The starting design is a nanobody that meets its target, a bacterial DUF4440 domain-containing protein, with framework residues as well as its three CDR loops.

Target sequence: MKYLLTIVMLSCLHVAVAQTKDEAAVGRAVESLRKAMIAADKAELSRLTAEKLSYGHSSGKVEDKAAFIQSLVSGQSDFVTIDLTDQTIAVTGGTAIVRHTLSAKSNDGGKPGTVHLHIMLAWSKEGGQWKLAGRQAVKIPQQ

Starting nanobody: EVQLVESGGGVVQPGGSLRLSCVASRITYRLTRVAWYRQTPGNQRDWLATIVDGGLTMYADSVKGRFTVSRDNAKNTVYLQMNSLRPEDTALYYCRDLDRRYWGQGTLVTVSS

Residues are numbered sequentially along each chain, not by an antibody scheme. The nanobody's CDR1 and CDR2 sit against a target helix carrying Gln70, Val73 and Ser74, while CDR3 reaches the target's Asp78 and Val80. Framework side chains cover a target loop running from Gly109 to Lys111. All structures here are predicted, and every outcome comes from a computed interface score that no experiment has checked. Each step makes one change to the parent, the best design up to that point.

Ala35Glu, in CDR1, is expected to give a weaker binder. The alanine only grazes the target's Ser74, and with glutamate the complex cannot be modelled with confidence. A longer, charged side chain may find neither room nor a partner there. The starting design remains the parent.

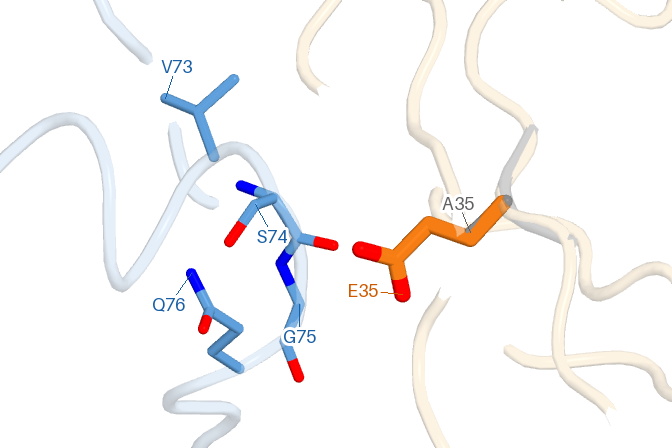
Ala35Glu laid onto the parent's pose near target Val73, Ser74, Gly75 and Gln76, with the old side chain gray, the new one orange and target residues blue. Here and below, any dashes link polar atoms that lie close in one sampled model; a bond that most other predictions lack is treated as absent in the text.

Thr50Ala, in CDR2, is a predicted gain. Threonine rests against the target's Ser74 and hydrogen-bonds to its backbone, whereas alanine keeps only the packing. Elsewhere, the nanobody's Tyr37 picks up target Gly110, Trp47 picks up Gly109, and Asp46 forms a salt bridge with Lys111. In exchange, its Leu56 leaves target Lys42 and Met58 leaves Val73. The smaller residue seems to let the framework settle against the target loop, which may outweigh the lost bond. This variant becomes the parent.

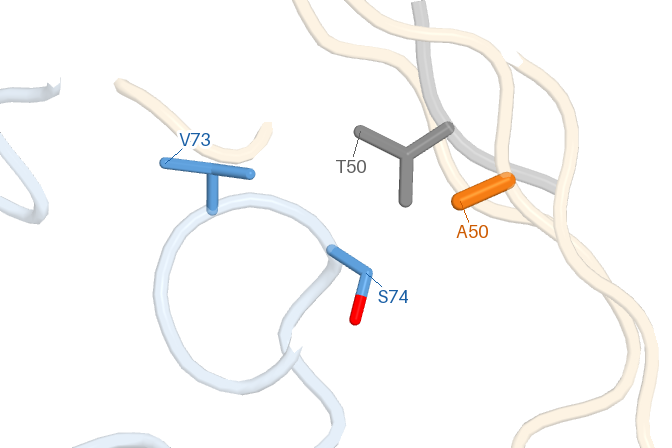
Thr50Ala beside target Val73 and Ser74.

With Leu98Phe in CDR3, the design is inferior by the score. Leucine lies against the target's Ser74 and Gly75, but the phenylalanine variant has no reliable placement. A rigid ring is probably harder to fit so close to the target's main chain. Leu98 stays.

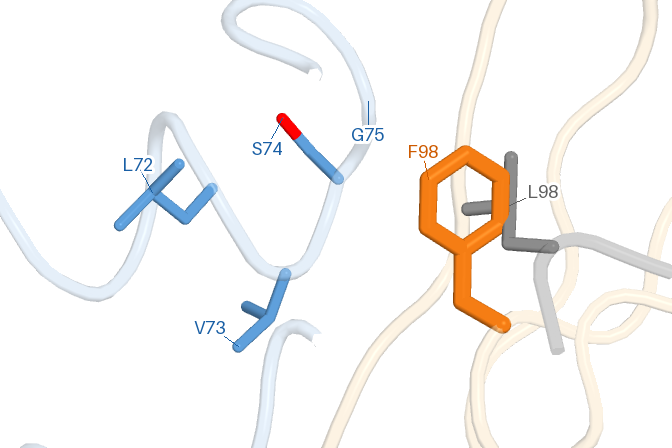
Leu98Phe beside target Leu72, Val73, Ser74 and Gly75.

Leu56Glu, in CDR2, is expected to make a stronger binder. In the parent, leucine touches the target's Gln70. Glutamate instead forms a salt bridge with target Lys42, and the nanobody's Arg101 also gains packing against Val80. A carboxylate plausibly makes better use of the nearby lysine than a hydrocarbon side chain can. Glu56 is carried forward.

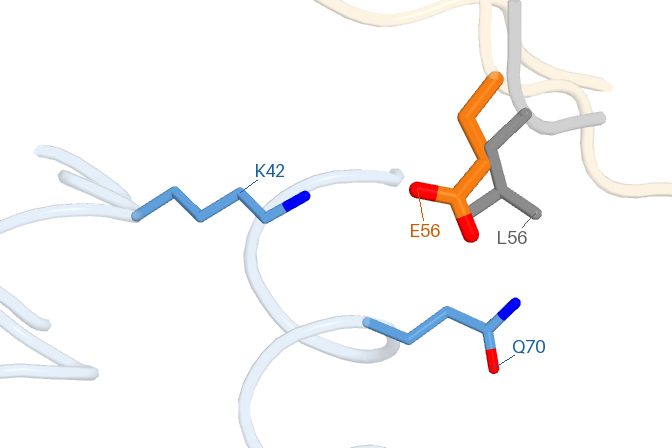
Leu56Glu with target Lys42 and Gln70.

A large predicted loss follows Arg101Ile in CDR3. The arginine forms a salt bridge with the target's Asp78, hydrogen-bonds to the backbones of Ile38 and Phe79, and leans on Val80. Isoleucine can supply neither the charge nor the hydrogen bonds, which may be why no dependable binding mode emerges. The parent keeps Arg101.

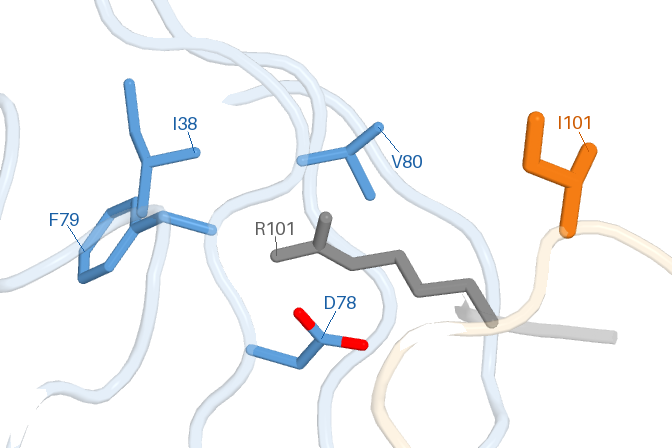
Arg101Ile laid onto the parent's pose near target Ile38, Asp78, Phe79 and Val80.

Met58Phe, in CDR2, is superior by the score. Methionine contacts the target's Gln70 and Ser74, and phenylalanine keeps both while adding Val73. The nanobody's Val52 loses its own packing against Val73. The broad ring likely covers this face of the helix more fully than a slender, flexible chain does. Phe58 joins Ala50 and Glu56 in the new parent.

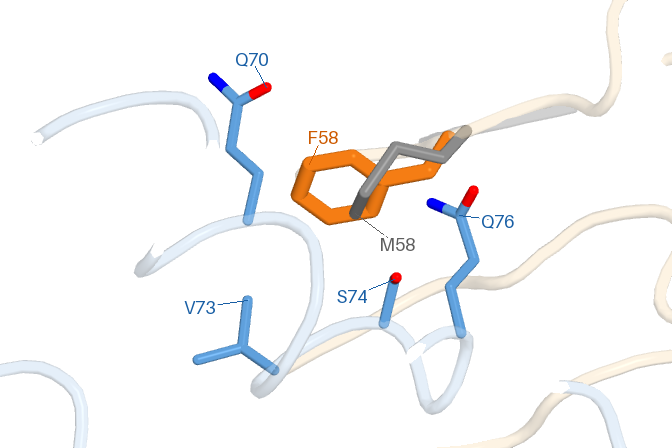
Met58Phe against target Gln70, Val73, Ser74 and Gln76.

Ala50Leu is expected to produce a much weaker binder. Alanine's methyl group already touches the target's Ser74, and with leucine the nanobody's position becomes uncertain. Together with the earlier gain on replacing threonine, this suggests that there is very little space here. Ala50 is retained.

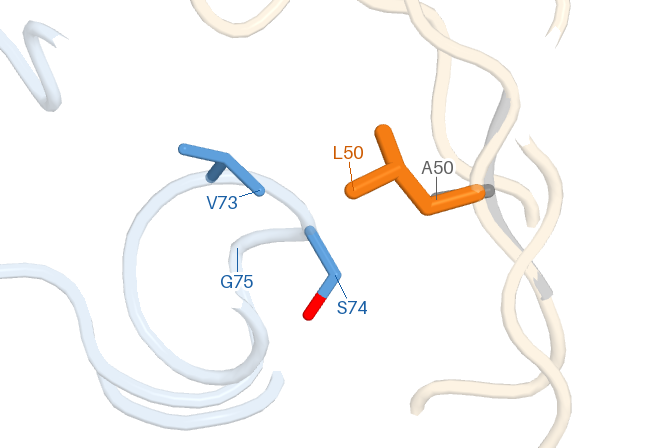
Ala50Leu laid onto the parent's pose near target Val73, Ser74 and Gly75.

Arg96Thr, in CDR3, brings a predicted loss. Arginine pairs with the target's Asp78, while threonine makes no consistent contact. The nanobody's Arg45 and Asp46 also let go of target Lys111, and Leu98 comes off Ser74, although Trp47 now packs there. The salt bridge may therefore help position the wider interface, with Arg101 alone unable to compensate at Asp78. The change is dropped.

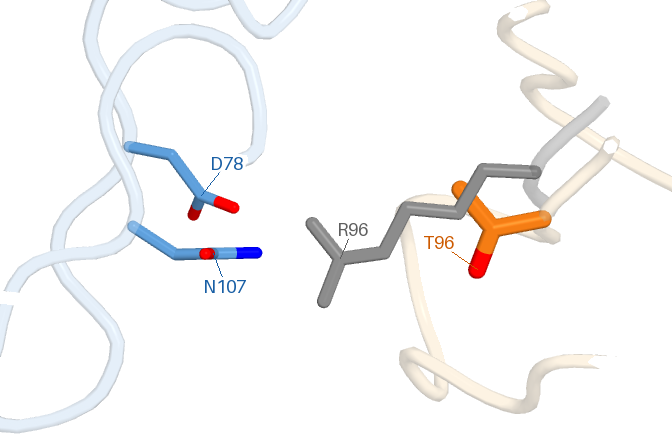
Arg96Thr near target Asp78 and Asn107.

By the score, Arg33Thr in CDR1 is far inferior. The arginine hydrogen-bonds to the backbones of the target's Leu72 and Val73 and also packs against Val73. Carbonyl groups at the end of a helix are natural partners for a positively charged hydrogen-bond donor. Threonine is neutral and probably too short to reach them, and the modelled complex is unreliable. The parent is unchanged.

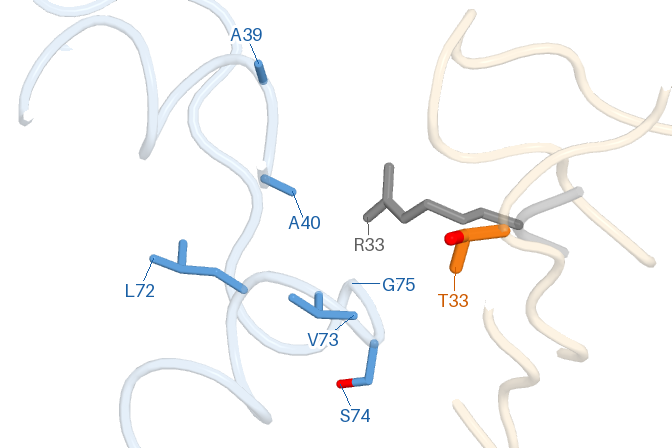
Arg33Thr near target Ala39, Ala40, Leu72, Val73, Ser74 and Gly75.

Arg101Gly causes a large predicted loss. Without a side chain, the position gives up the target's Ile38, Asp78, Phe79 and Val80 and holds no lasting contact. The backbone hydrogen bond from the nanobody's Arg45 to target Lys111 goes too. Since glycine adds no bulk, the likely cost is the missing arginine interactions, perhaps along with a floppier CDR3. Arg101 stays.

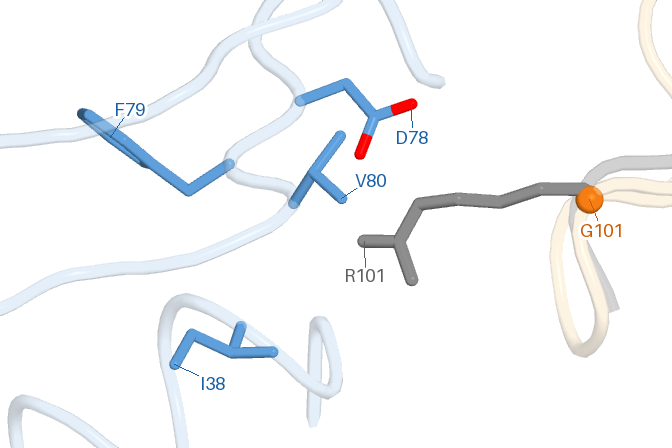
Arg101Gly near target Ile38, Asp78, Phe79 and Val80.

The Arg101Asn variant is expected to be a weaker binder, though the drop is smaller than with isoleucine or glycine. Asparagine merely brushes the target's Asn107 and takes over none of arginine's contacts. The framework also loosens, with Tyr37 losing target Gly110, Asp46 losing Lys111 and Trp47 losing Gly109. A polar amide appears to be a poor substitute for arginine's reach and charge, and it is not kept.

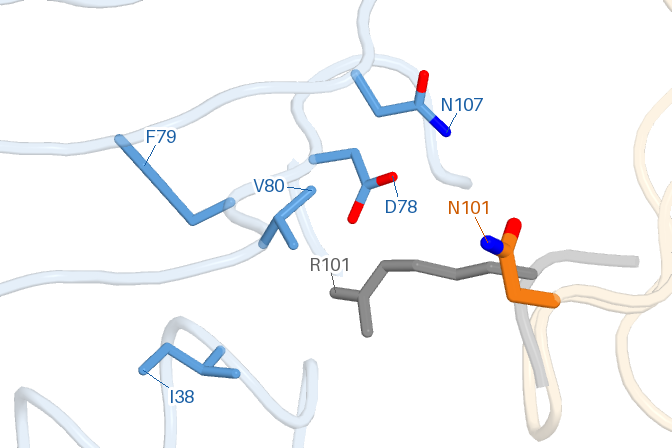
Arg101Asn with target Ile38, Asp78, Phe79, Val80 and Asn107.

Arg33Met leaves the design far inferior by the score. Methionine has much of arginine's length, but it cannot donate hydrogen bonds to the backbones of target Leu72 and Val73, and the variant finds no well-defined position. Length and hydrophobic surface alone do not seem to be enough. Arg33 remains.

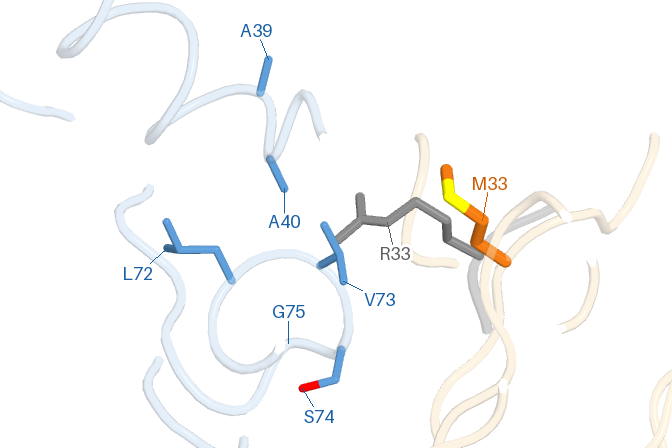
Arg33Met laid onto the parent's pose near target Ala39, Ala40, Leu72, Val73, Ser74 and Gly75.

For Arg33Lys the result is a predicted loss, milder than with threonine or methionine. Lysine keeps the positive charge but loses the hydrogen bonds to target Leu72 and Val73, and only skims Ala39 and Ala40. Packing on Val73 also passes from the nanobody's Phe58 to Val52. Charge may count for something, but the flat guanidinium group, which can bond to neighbouring carbonyls at once, appears to suit this site better. The parent stands.

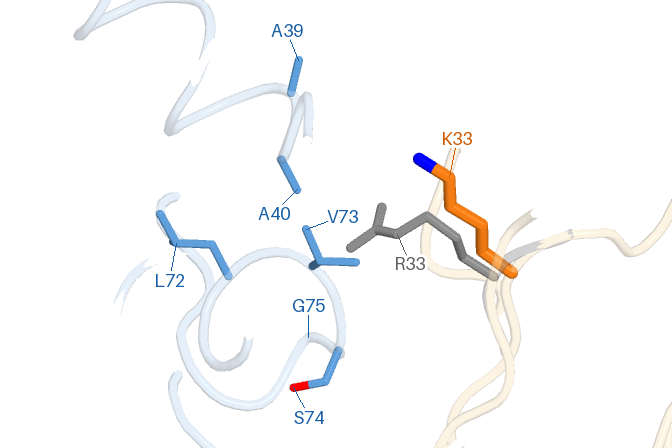
Arg33Lys with target Ala39, Ala40, Leu72, Val73, Ser74 and Gly75.

Val52Met, in CDR2, is expected to make a far weaker binder. Valine sits in light contact with the target's Val73 and Ser74, while methionine packs properly against Val73. The contacts do not explain this result, and closer packing here is not in itself an improvement. Val52 is kept.

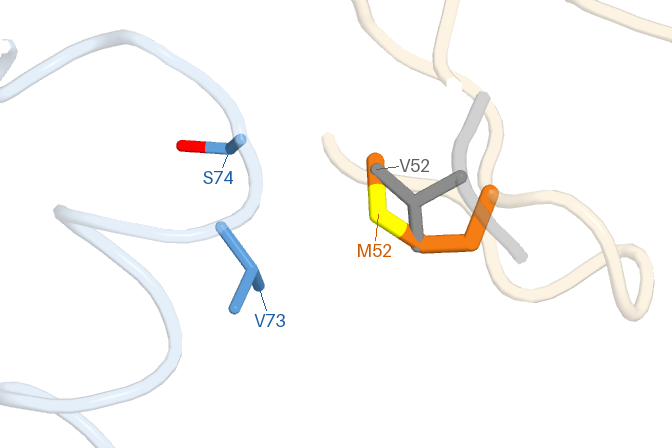
Val52Met beside target Val73 and Ser74.

Ala50Ile results in a large predicted loss. Where alanine fits against the target's Ser74, isoleucine leaves the arrangement of the complex in doubt. Threonine, leucine and isoleucine all fare worse than alanine, so the limit is probably size, whether the side chain is polar or not. The parent keeps Ala50.

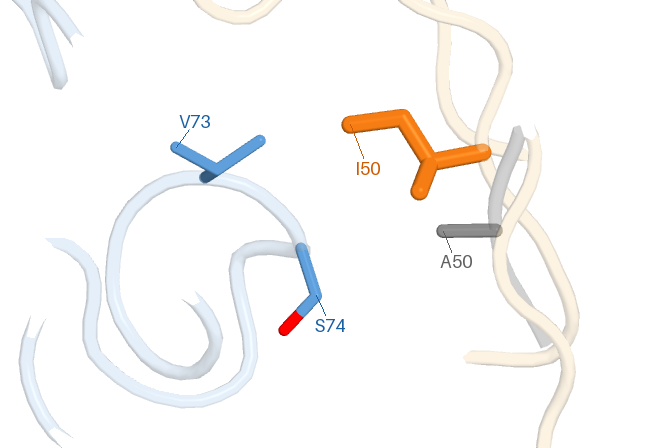
Ala50Ile beside target Val73 and Ser74.

The design carrying Arg33Ala is far inferior by the score. Alanine keeps no regular contact with the target, so the bonds to Leu72 and Val73 disappear. The nanobody's Phe58 also loses target Val73, Arg101 loses Val80, and Arg45 loses its backbone bond to Lys111. These scattered losses suggest that Arg33 helps hold the whole nanobody in register. The change is discarded.

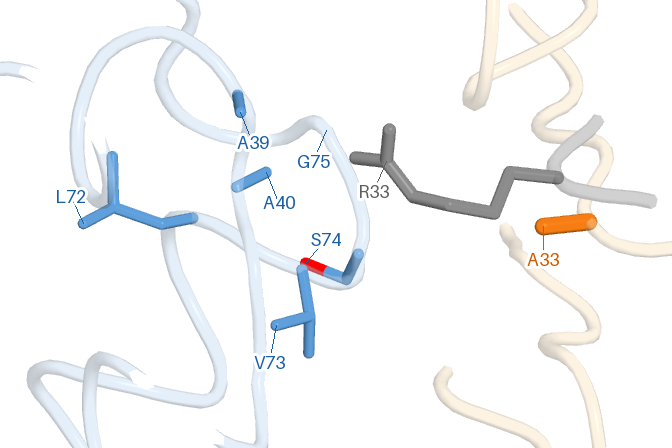
Arg33Ala near target Ala39, Ala40, Leu72, Val73, Ser74 and Gly75.

Phe58Leu comes with a large predicted loss. Leucine still touches the target's Gln70 and Ser74 but misses Val73, as methionine did before phenylalanine replaced it. The nanobody's Val52 moves onto Val73 and Arg33 gains a hydrogen bond to the backbone of target Ala39, without making up the difference. The ring's ability to span all three helix residues is the likely advantage, and Phe58 stays.

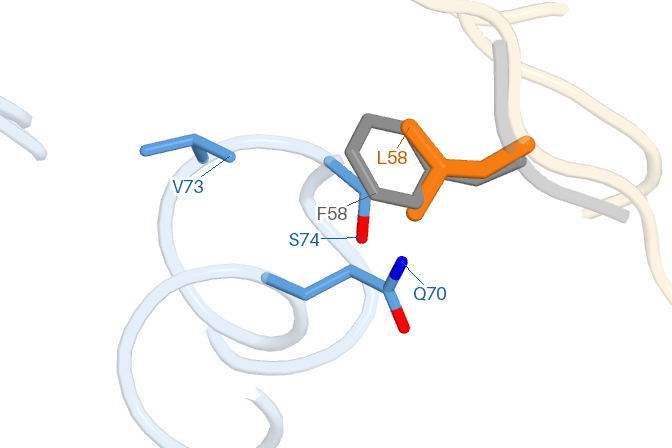
Phe58Leu against target Gln70, Val73 and Ser74.

The best design overall carries Thr50Ala, Leu56Glu and Met58Phe, all in CDR2. It is far superior to the starting design by the score, and its interface is predicted with moderate confidence.

Final nanobody: EVQLVESGGGVVQPGGSLRLSCVASRITYRLTRVAWYRQTPGNQRDWLAAIVDGGETFYADSVKGRFTVSRDNAKNTVYLQMNSLRPEDTALYYCRDLDRRYWGQGTLVTVSS

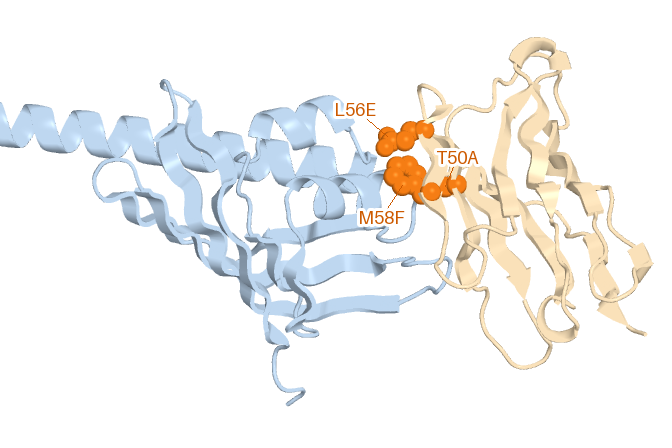
The whole final complex, with the target pale blue, the nanobody pale orange and the side chains at positions 50, 56 and 58 shown as orange spheres.

Against this target, the predictions favor a binder anchored by arginines. The nanobody's Arg33 bonds to the backbone at target Leu72 and Val73, Arg96 and Arg101 share the target's Asp78, and Arg101 also reaches Ile38, Phe79 and Val80. Every substitute tried at these positions is a predicted loss, even lysine at 33.

Along the target helix, the predictions favor a very small residue at nanobody position 50, facing Ser74, and an aromatic ring at 58, lying across Gln70, Val73 and Ser74. They also favor an acidic side chain at 56 to pair with target Lys42. Framework residues Tyr37, Gln44, Arg45, Asp46, Trp47 and Trp103 hold the target loop from Gly109 to Lys111, though no step tests them directly.

The changes to avoid are those that shorten or neutralize the arginines, remove the ring at 58, or add bulk close to the target's Val73, Ser74 and Gly75 from nanobody positions 35, 50, 52 or 98. Each larger residue tried at those positions is expected to make a weaker binder.